# Swaps in a minibinder against a YbhB/YbcL family protein

The target was a YbhB/YbcL family Raf kinase inhibitor-like protein from Halobacteriales.

Target sequence: MISRRSFVVATCGVLVAGCSSGSSGTTDTDTDEGPAGTTASTGDGTATTETGRTDPLTVSTSAFDDGESIPERYTGAGEDVSPPLTVESVPADAETLAVVVDDPDANDYLHWLIWNIPADRTEIPEGIPRTATVDSLDGARQGTNDFGGLGYRGPLPPTDDGPHTYRFTTVAVDTTLDVESGAGRDALESALDGRIVNRHRFTGEFEQ

Starting minibinder sequence: MPFTLEETKKILEEWTKKYQVAVTFRKGDEEKTAIFMPYGVDELLYKLVAEGWEAVAFFKRLKNGEWVPIEVERLQ

Modelled complex:
């Protein structure tokens, strides 16, 4: 779950970046497209990572506008429930969706990991329970967040850090993933390899 | 020289108020690192301790992203 830090702290920094896929090959350097992904689909500029697919993936929340403040209800300072998600478009090849919420201002701290959401869902309601499987989403599975629990845990940055930016990344997947509930980010990223149809990202900010 | 659960919890409760805190855990010859944030300290900590992990070092993250040791006094 958390060994990513040992690379940084242990000054094995040689390759951090790397996940570099280790060898040569420019596209290999782009292997960081995983859940931590910098895929630019959120930029509306139709990121280059999507050019190989004609069907867009577009996801939003009614809780806040992209780039704006996350209401307290969805944070550790409030009720700490997951925000609602609206799936406005999804690629025809997508079978399921996955959602990753993380905080790049805190070493990509993982706040939410959920997968095998049926791709035909137009709404993902707020307040997804912190359970291994989610019955209302046809048995979608949730992973272990970096707080040590299952499901969603909202923003709660340290008081002296200033605002943090949280990334809500949705991934359209061409299959149901055989990843057990409670898995961490690395297990999901490994299972996603070669299965991603498209992705979309929006962000929100929160400050204590 | 591992820290006890009680010592680890006190350190985390104190330091996570202002900093992200990384903890090096040891179990036999294995080591791993976990990051702690405000709230939720107990859930992650109790899980790790139940699996046999013991804390051996603590680091705080500075605003520039650097991790530096937390100087901890052991009360014996």
């Amino acid at each position: 779950m958390i060994s990513r830090r040992s690379f940084v702290v242990a000054t094995c920094g040689v390759l951090v970046a790397g996940c570099s896929s280790g060898s040569s090959g420019t596209t290999d350097t782009d292997t960081d497209e995983g859940p931590a992904g910098t895929t630019a689909s959120t930029g509306d500029g139709t990121a280059t990572t999507e050019t190989g697919r004609t069907d867009p993936l577009t996801v939003s929340t009614s809780a806040f506008d992209d780039g704006e403040s996350i209401p307290e209800r969805y944070t550790g300072a409030g009720e700490d429930v997951s925000p609602p998600l609206t799936v406005e478009s999804v690629p025809a090849d997508a079978e399921t969706l996955a959602v990753v919420v993380d905080d790049p201002d805190a070493n990509d701290y993982l706040h939410w990991l959920i997968w095998n959401i049926p791709a035909d869902r137009t709404e993902i309601p707020e307040g997804i329970p912190r359970t291994a499987t989610v019955d209302s989403l046809d048995g979608a599975r949730q992973g272990t967040n970096d707080f040590g629990g299952l499901g969603y845990r909202g923003p709660l940055p340290p008081t002296d850090d200033g605002p943090h930016t949280y990334r809500f990344t949705t991934v359209a997947v061409d299959t149901t993933l055989d990843v057990e509930s409670g898995a961490g980010r690395d297990a999901l990223e490994s299972a996603l390899d070669g299965r991603i149809v498209n992705r979309h990202r929006f962000t929100g900010e929160f400050e204590q | 020289m591992p820290f006890t659960l009680e010592e680890t919890k006190k350190i985390l409760e104190e330091w996570t108020k202002k900093y992200q805190v990384a903890v090096t855990f040891r179990k036999g010859d294995e080591e791993k690192t976990a990051i702690f944030m405000p709230y939720g300290v107990d859930e992650l900590l109790y899980k790790l301790v139940a699996e046999g992990w013991e804390a051996v070092a603590f680091f705080k993250r500075l605003k520039n992203g650097e991790w530096v040791p937390i100087e901890v006094e052991r009360l014996q």

All structures and binding outcomes described here were predicted by computation, and none was measured.

## The binder's strands and nearby positions

The first mutant, F59E in the binder's third strand, was predicted to bind about as well as the starting design, which remained the baseline. Phe59 had rested against target Val9, whereas the glutamate found no lasting partner. The binder shifted, its Gln20 losing hydrogen bonds to target Asp105 and Asp161 and its Met37 leaving target Pro158. These contacts seemed dispensable in this setting.

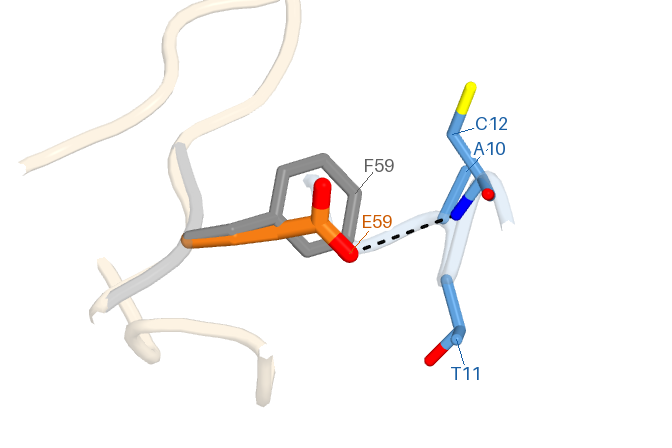
F59E near target Ala10, Thr11 and Cys12, with the old binder overlaid on the new pose, the old side chain gray, the new one orange and target residues blue. The close-ups each come from a single predicted structure, whose polar contacts are dashed; the discussion ignores those that don't recur across predictions.

Swapping I35M in the second strand gave a mutant predicted to bind better, and it became the baseline. Like isoleucine, methionine lay against target Asn107 and Tyr109 and hydrogen-bonded to Tyr109 through its backbone. As the pose moved, binder Gln20 traded its bonds to target Asp105 and Asp161 for one to the Ala106 backbone, and binder Met37 left target Pro158. The contacts did not explain the gain, though a flexible, unbranched chain may have fitted this surface more easily.

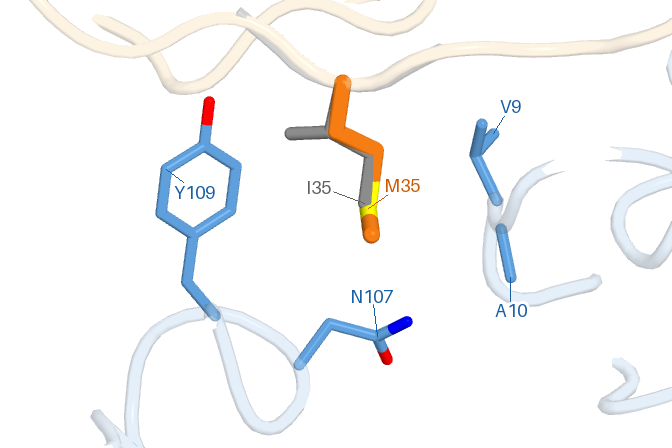
I35M with target Val9, Ala10, Asn107 and Tyr109, the old binder overlaid on the new pose.

A mutant combining G40R, K47Y and F59I was predicted to bind far worse. In the baseline, loop residue Gly40 had grazed target Phe147 and Arg153, Lys47 in the second helix had just reached target Thr144 and Gly148, and Phe59 had no stable partner. The mutant could not be placed reliably. A bulky cation near target Arg153 was a plausible problem, but no swap was isolated.

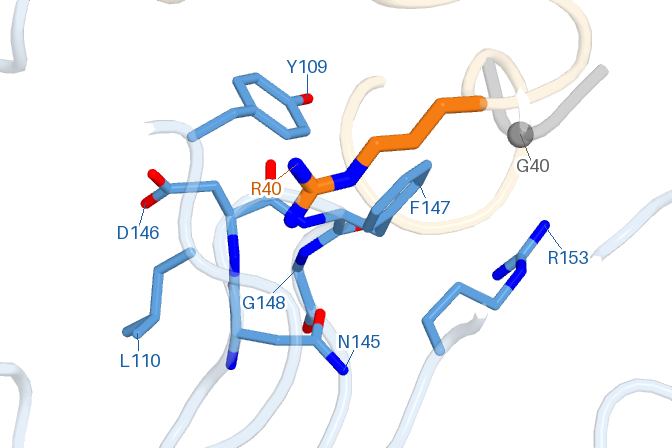
G40R overlaid on the earlier pose, near target Tyr109, Phe147, Gly148 and Arg153.

F59E was tried again, now alongside Met35, and predicted binding was essentially unchanged, so the swap was not kept. Where Phe59 had lacked a steady contact, Glu59 formed a salt bridge with target Arg5 in a shifted pose. An exposed ion pair competes with water, which may have been why it added so little.

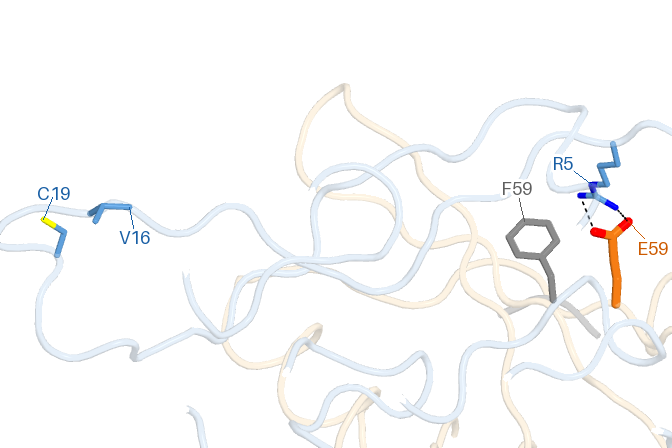
F59E with target Arg5, Val16 and Cys19.

Together, K32D, T33L and M37I were predicted to make the binder bind much more weakly. Lys32 and Thr33, in the second strand, had made no persistent contact, while Met37 in the following loop had nestled among target Ala106, Tyr109 and Phe147. No dependable pose emerged for the mutant. Branched isoleucine might have fitted that hydrophobic patch poorly, although the strand swaps could also have been responsible.

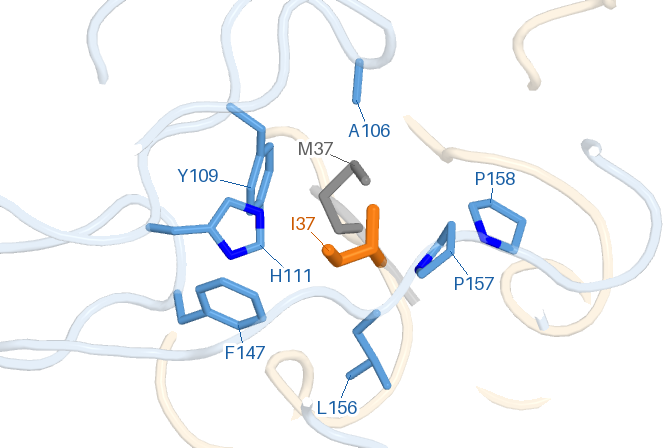
M37I among target Ala106, Tyr109, Phe147 and Pro158.

## The binder's loops and first helix

The loop swap Q20I left predicted binding about level, and the baseline stood. Gln20 had touched target Ala106 and hydrogen-bonded to its backbone; isoleucine gave up the bond but reached both Ala106 and Pro158. In the shifted pose, binder Arg61 paired with target Asp161, binder Leu44 moved from target Gly148 to Phe147, and binder Lys47 settled against Gly148. Gains and losses apparently cancelled.

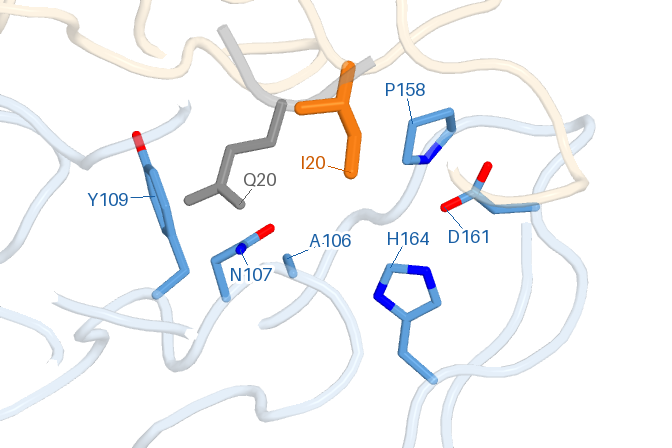
Q20I with target Ala106, Pro158, Asp161 and His164.

The mutant carrying T33Q, P38G and D42S was predicted to bind more tightly, and all three swaps entered the baseline. Gln33 reached target Phe7 and Val9 from a previously idle strand position. In the loop, Gly38 only brushed target Leu156, where proline had covered Leu156 through Pro158. Ser42, unlike the unengaged aspartate, sat against target Phe147 and hydrogen-bonded to its backbone.

The binder also moved. Its Glu43 gained a main-chain hydrogen bond with target Phe147 and its Lys47 bonded to the backbone of target Gly148, while its Met37 left Phe147. Closer seating of the second helix may have driven the gain, but this mutant alone could not apportion the credit.

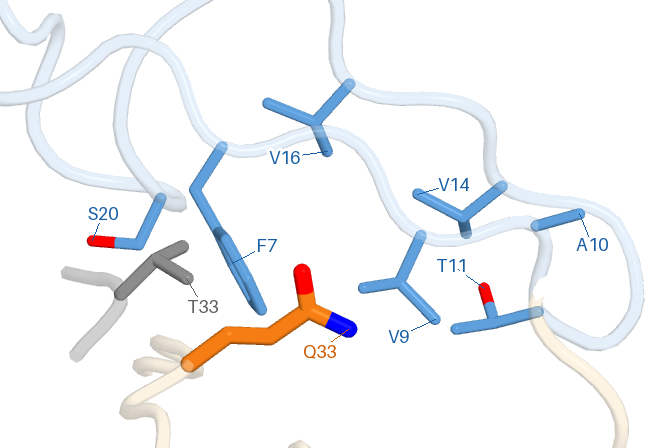
T33Q with target Phe7, Val9, Ala10 and Thr11.

With K17H, in the first helix, the mutant was predicted to bind much as before, and lysine was retained. Histidine preserved the backbone-to-backbone hydrogen bond with target Thr159, although a further bond from the binder's backbone to that residue disappeared. The position seemed to work chiefly through its main chain.

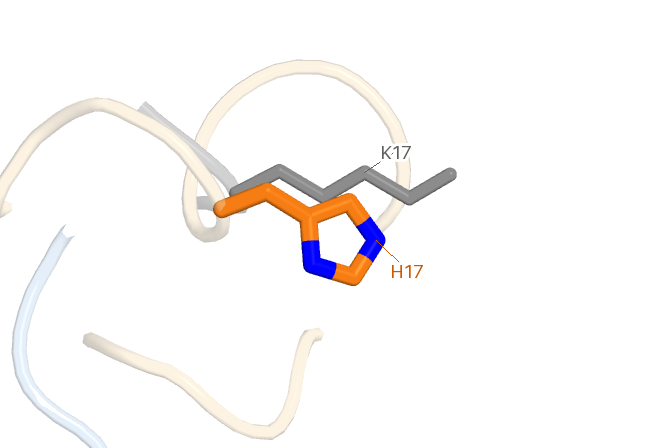
K17H, with no target residue near enough to be drawn.

## The binder's helices

E43R, in the second helix, was predicted to bind far more weakly. Glu43 had shared a main-chain hydrogen bond with target Phe147, lain against Gly148 and bonded to the backbone of Gly149. Arginine merely skimmed these residues. Binder Tyr39 and Lys47 also lost their bonds to the backbones of target Gly154 and Gly148, and binder Lys18 no longer lay against target Asp160. A carboxylate can accept hydrogen bonds from backbone amides, which probably suited this glycine-rich loop better than a positive group.

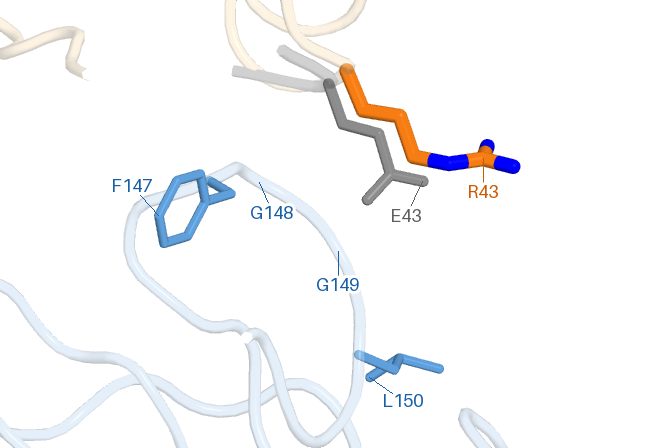
E43R beside target Phe147, Gly148, Gly149 and Leu150.

The swaps K17Y, K18H and E31T came together in a mutant predicted to bind much worse. Binder Lys17 had held target Thr159 through its backbone, Lys18 had formed a salt bridge with target Asp160, and Glu31 in the second strand had no regular partner. The mutant's placement was too uncertain to interpret. Since position 17 had tolerated histidine, losing the charge at 18 was a reasonable suspect, but Tyr17 and Thr31 could not be cleared.

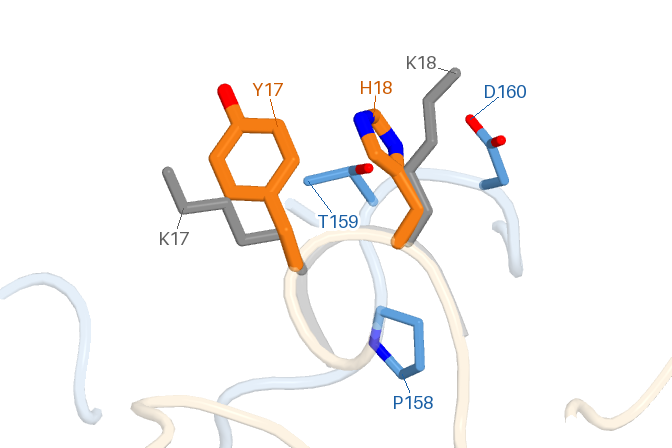
K17Y and K18H overlaid on the earlier pose, near target Pro158, Thr159 and Asp160.

An aromatic swap, E43Y, gave a mutant predicted to bind far worse. Tyrosine still touched target Gly148 but lacked glutamate's hydrogen bonds to Phe147 and Gly149. The pose changed, binder Lys47 lost its bond to target Gly148, and binder Lys18 lost its close fit against target Asp160. Because a neutral residue also fared badly, charge reversal alone seemed insufficient to explain this position; the glutamate's hydrogen bonding was the likelier common factor.

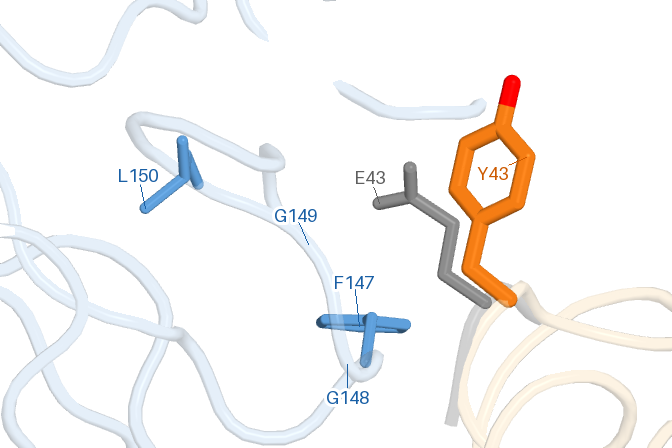
E43Y beside target Phe147, Gly148, Gly149 and Leu150.

One residue along the helix, L44K was predicted to bind more weakly. Lysine kept leucine's main-chain bond with target Phe147, lay along Asp146 and Phe147, and added hydrogen bonds to Tyr109 and the Asp146 backbone. In the altered pose, the backbone of binder Met37 also bonded to target Tyr109. These added contacts did not account for the decline. Stripping water from a charged group may have cost more than the new bonds repaid.

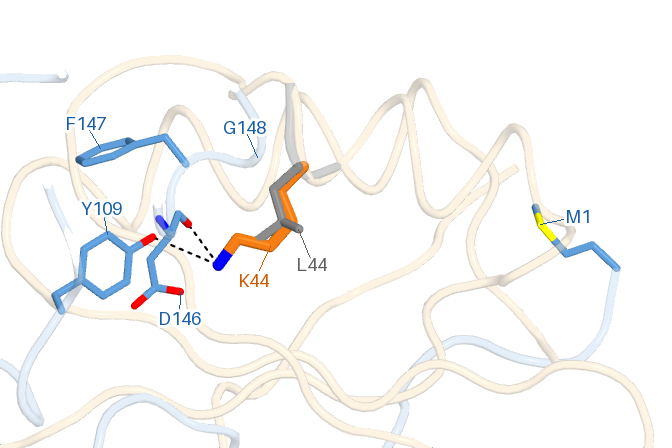
L44K with target Tyr109, Asp146, Phe147 and Gly148.

## Around target Phe147 and Pro158

S42D restored the original loop residue, and the mutant was predicted to bind much more weakly. Serine's contact with target Phe147 and its bond to that backbone vanished, leaving aspartate without a stable partner. The binder shifted, and its Glu43 lost the main-chain bond to Phe147, though its Tyr39 gained contact with target Asp80. This reversal isolated Ser42 as important to the baseline, probably because a small hydroxyl could approach and donate a hydrogen bond where a carboxylate could not.

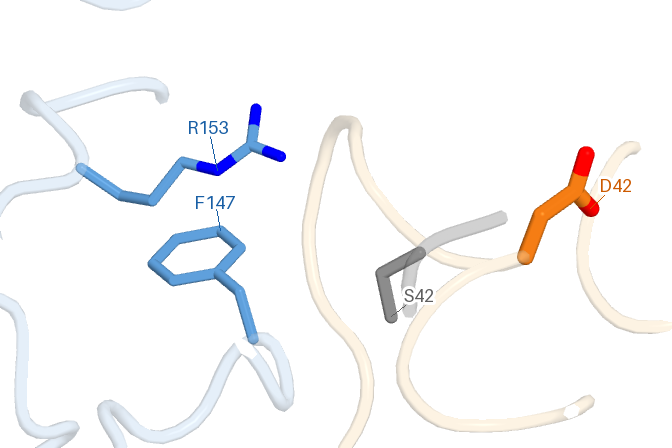
S42D with target Phe147 and Arg153.

Q20I returned on the baseline that now held Gln33, Gly38 and Ser42. It was predicted to bind better and was carried forward. Isoleucine again extended the contact from target Ala106 to Pro158, but this time the glutamine had no hydrogen bond to forfeit, which may explain why a formerly neutral swap helped. Binder Lys18 gained a main-chain bond with target Asp160 and binder Arg61 a salt bridge with target Asp161, while binder Lys63 lost its bond to the Asp160 backbone.

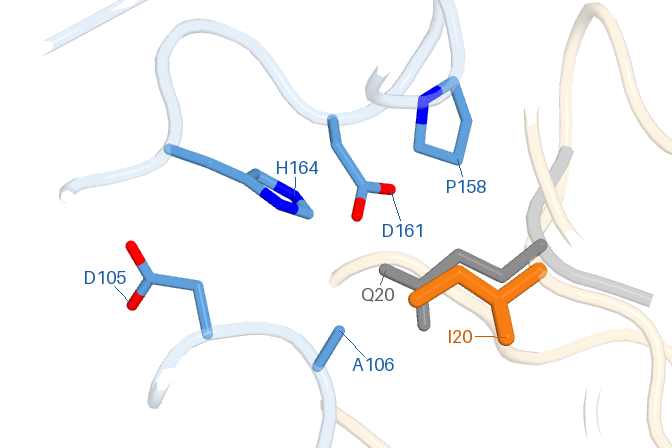
Q20I with target Asp105, Ala106, Pro158 and Asp161.

The Y39N mutant was predicted to bind worse than this new baseline. From the loop before the second helix, Tyr39 had spanned target Gly76, Asp80, Phe147, Arg153 and Leu156, hydrogen-bonding to Asp80 and the Gly154 backbone. Asparagine made only glancing contact with target Leu156 and Gln208, and binder Lys18 lost its main-chain bond to target Asp160. The short amide apparently could neither fill the site nor reach its polar partners.

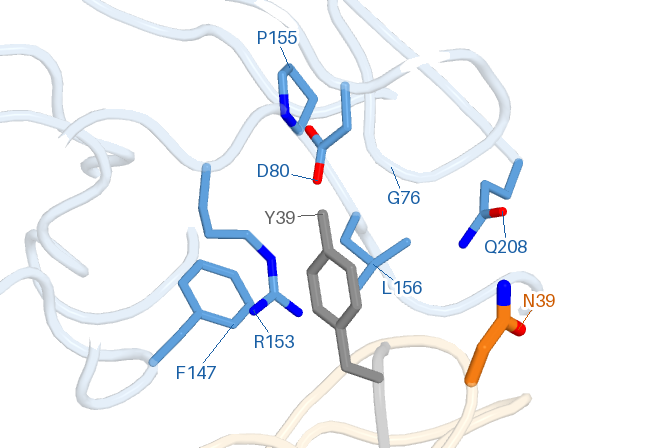
Y39N among target Gly76, Asp80, Phe147, Arg153 and Leu156.

Combining E31R, L44M and K63R produced a mutant predicted to bind more weakly. Strand position 31 stayed unengaged. Met44 kept the main-chain bond with target Phe147 but leaned on Gly148, whereas leucine had leaned on Phe147 itself. Loop residue Arg63 touched target Asp161 without lysine's hydrogen bond to its backbone, and binder Lys18 lost its main-chain bond to target Asp160. Any of these changes might have contributed.

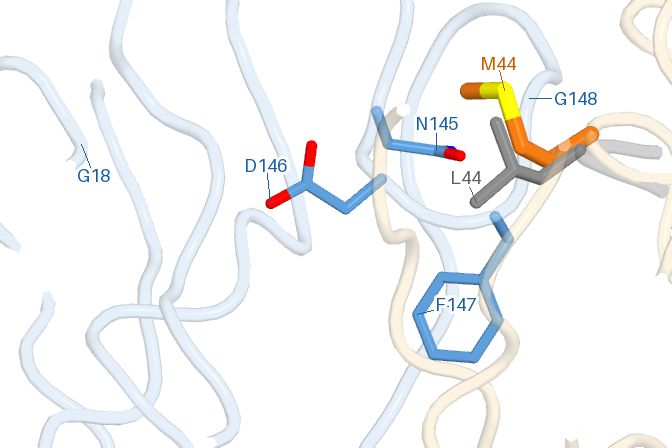
L44M with target Asn145, Asp146, Phe147 and Gly148.

With Y19W, Y39H and E43V, the binder was predicted to bind far worse. Loop residue 19 remained at the fringe, near target Pro158. His39 touched target Phe147 and Leu156 but lacked tyrosine's hydrogen bonds. Val43 retained only target Gly148, losing the Phe147 bond, the Gly149 contact and a salt bridge with Arg153. Binder Leu44 gained contact with Gly148, while binder Met35 left target Ala106 and binder Lys18 lost its main-chain bond to target Asp160. The losses echoed the single swaps at 39 and 43, although their shares could not be separated.

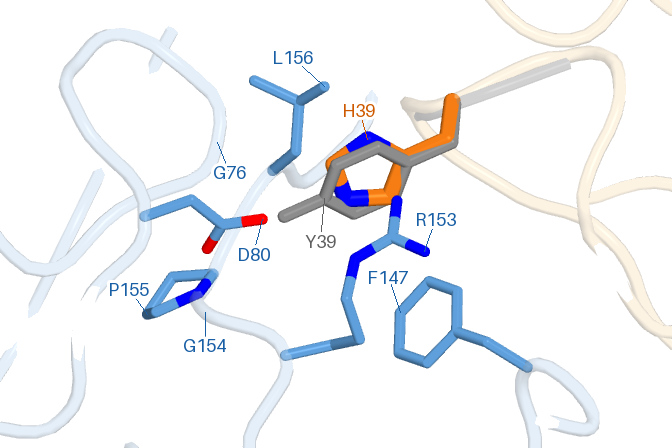
Y39H among target Asp80, Phe147, Arg153, Gly154 and Leu156.

## The whole interface

The best design carried Q20I, T33Q, I35M, P38G and D42S. It was predicted to bind far better than the starting design, and its interface was modelled with confidence.

Final sequence: MPFTLEETKKILEEWTKKYIVAVTFRKGDEEKQAMFMGYGVSELLYKLVAEGWEAVAFFKRLKNGEWVPIEVERLQ

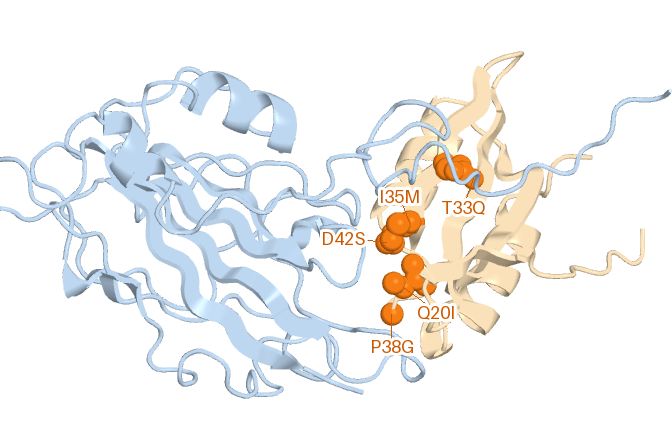
The final complex, with the target pale blue, the binder pale orange and side chains that differ from the start as orange spheres.

The predictions favored a binder that gripped the backbone of the target loop around Phe147 and Gly148. That meant a small hydroxyl at binder position 42, glutamate at 43 within reach of target Arg153, and leucine at 44, with Lys47 adding a hydrogen bond. Beside them, position 39 did best with tyrosine, whose ring filled the site while the residue bonded to target Asp80 and Gly154.

Across target Ala106, Tyr109 and Pro158, the predictions favored nonpolar side chains: methionine at binder position 35, the retained Met37, and isoleucine at 20 once the other swaps were in place. At the edges, binder Lys17, Lys18, Arg61 and Lys63 met the acidic target loop from Thr159 to Asp161, often through backbone bonds. Binder Ala22, Gln33, Phe59 and Trp67 gathered around target Val9, though position 59 had tolerated glutamate in earlier baselines.

The swaps to avoid, by these predictions, were aspartate at 42, arginine or tyrosine in place of Glu43, lysine at 44, and a short polar residue such as asparagine at 39. Extra contacts alone did not ensure tighter predicted binding; the favored design kept its hydrogen bonds to the target's Phe147 loop intact.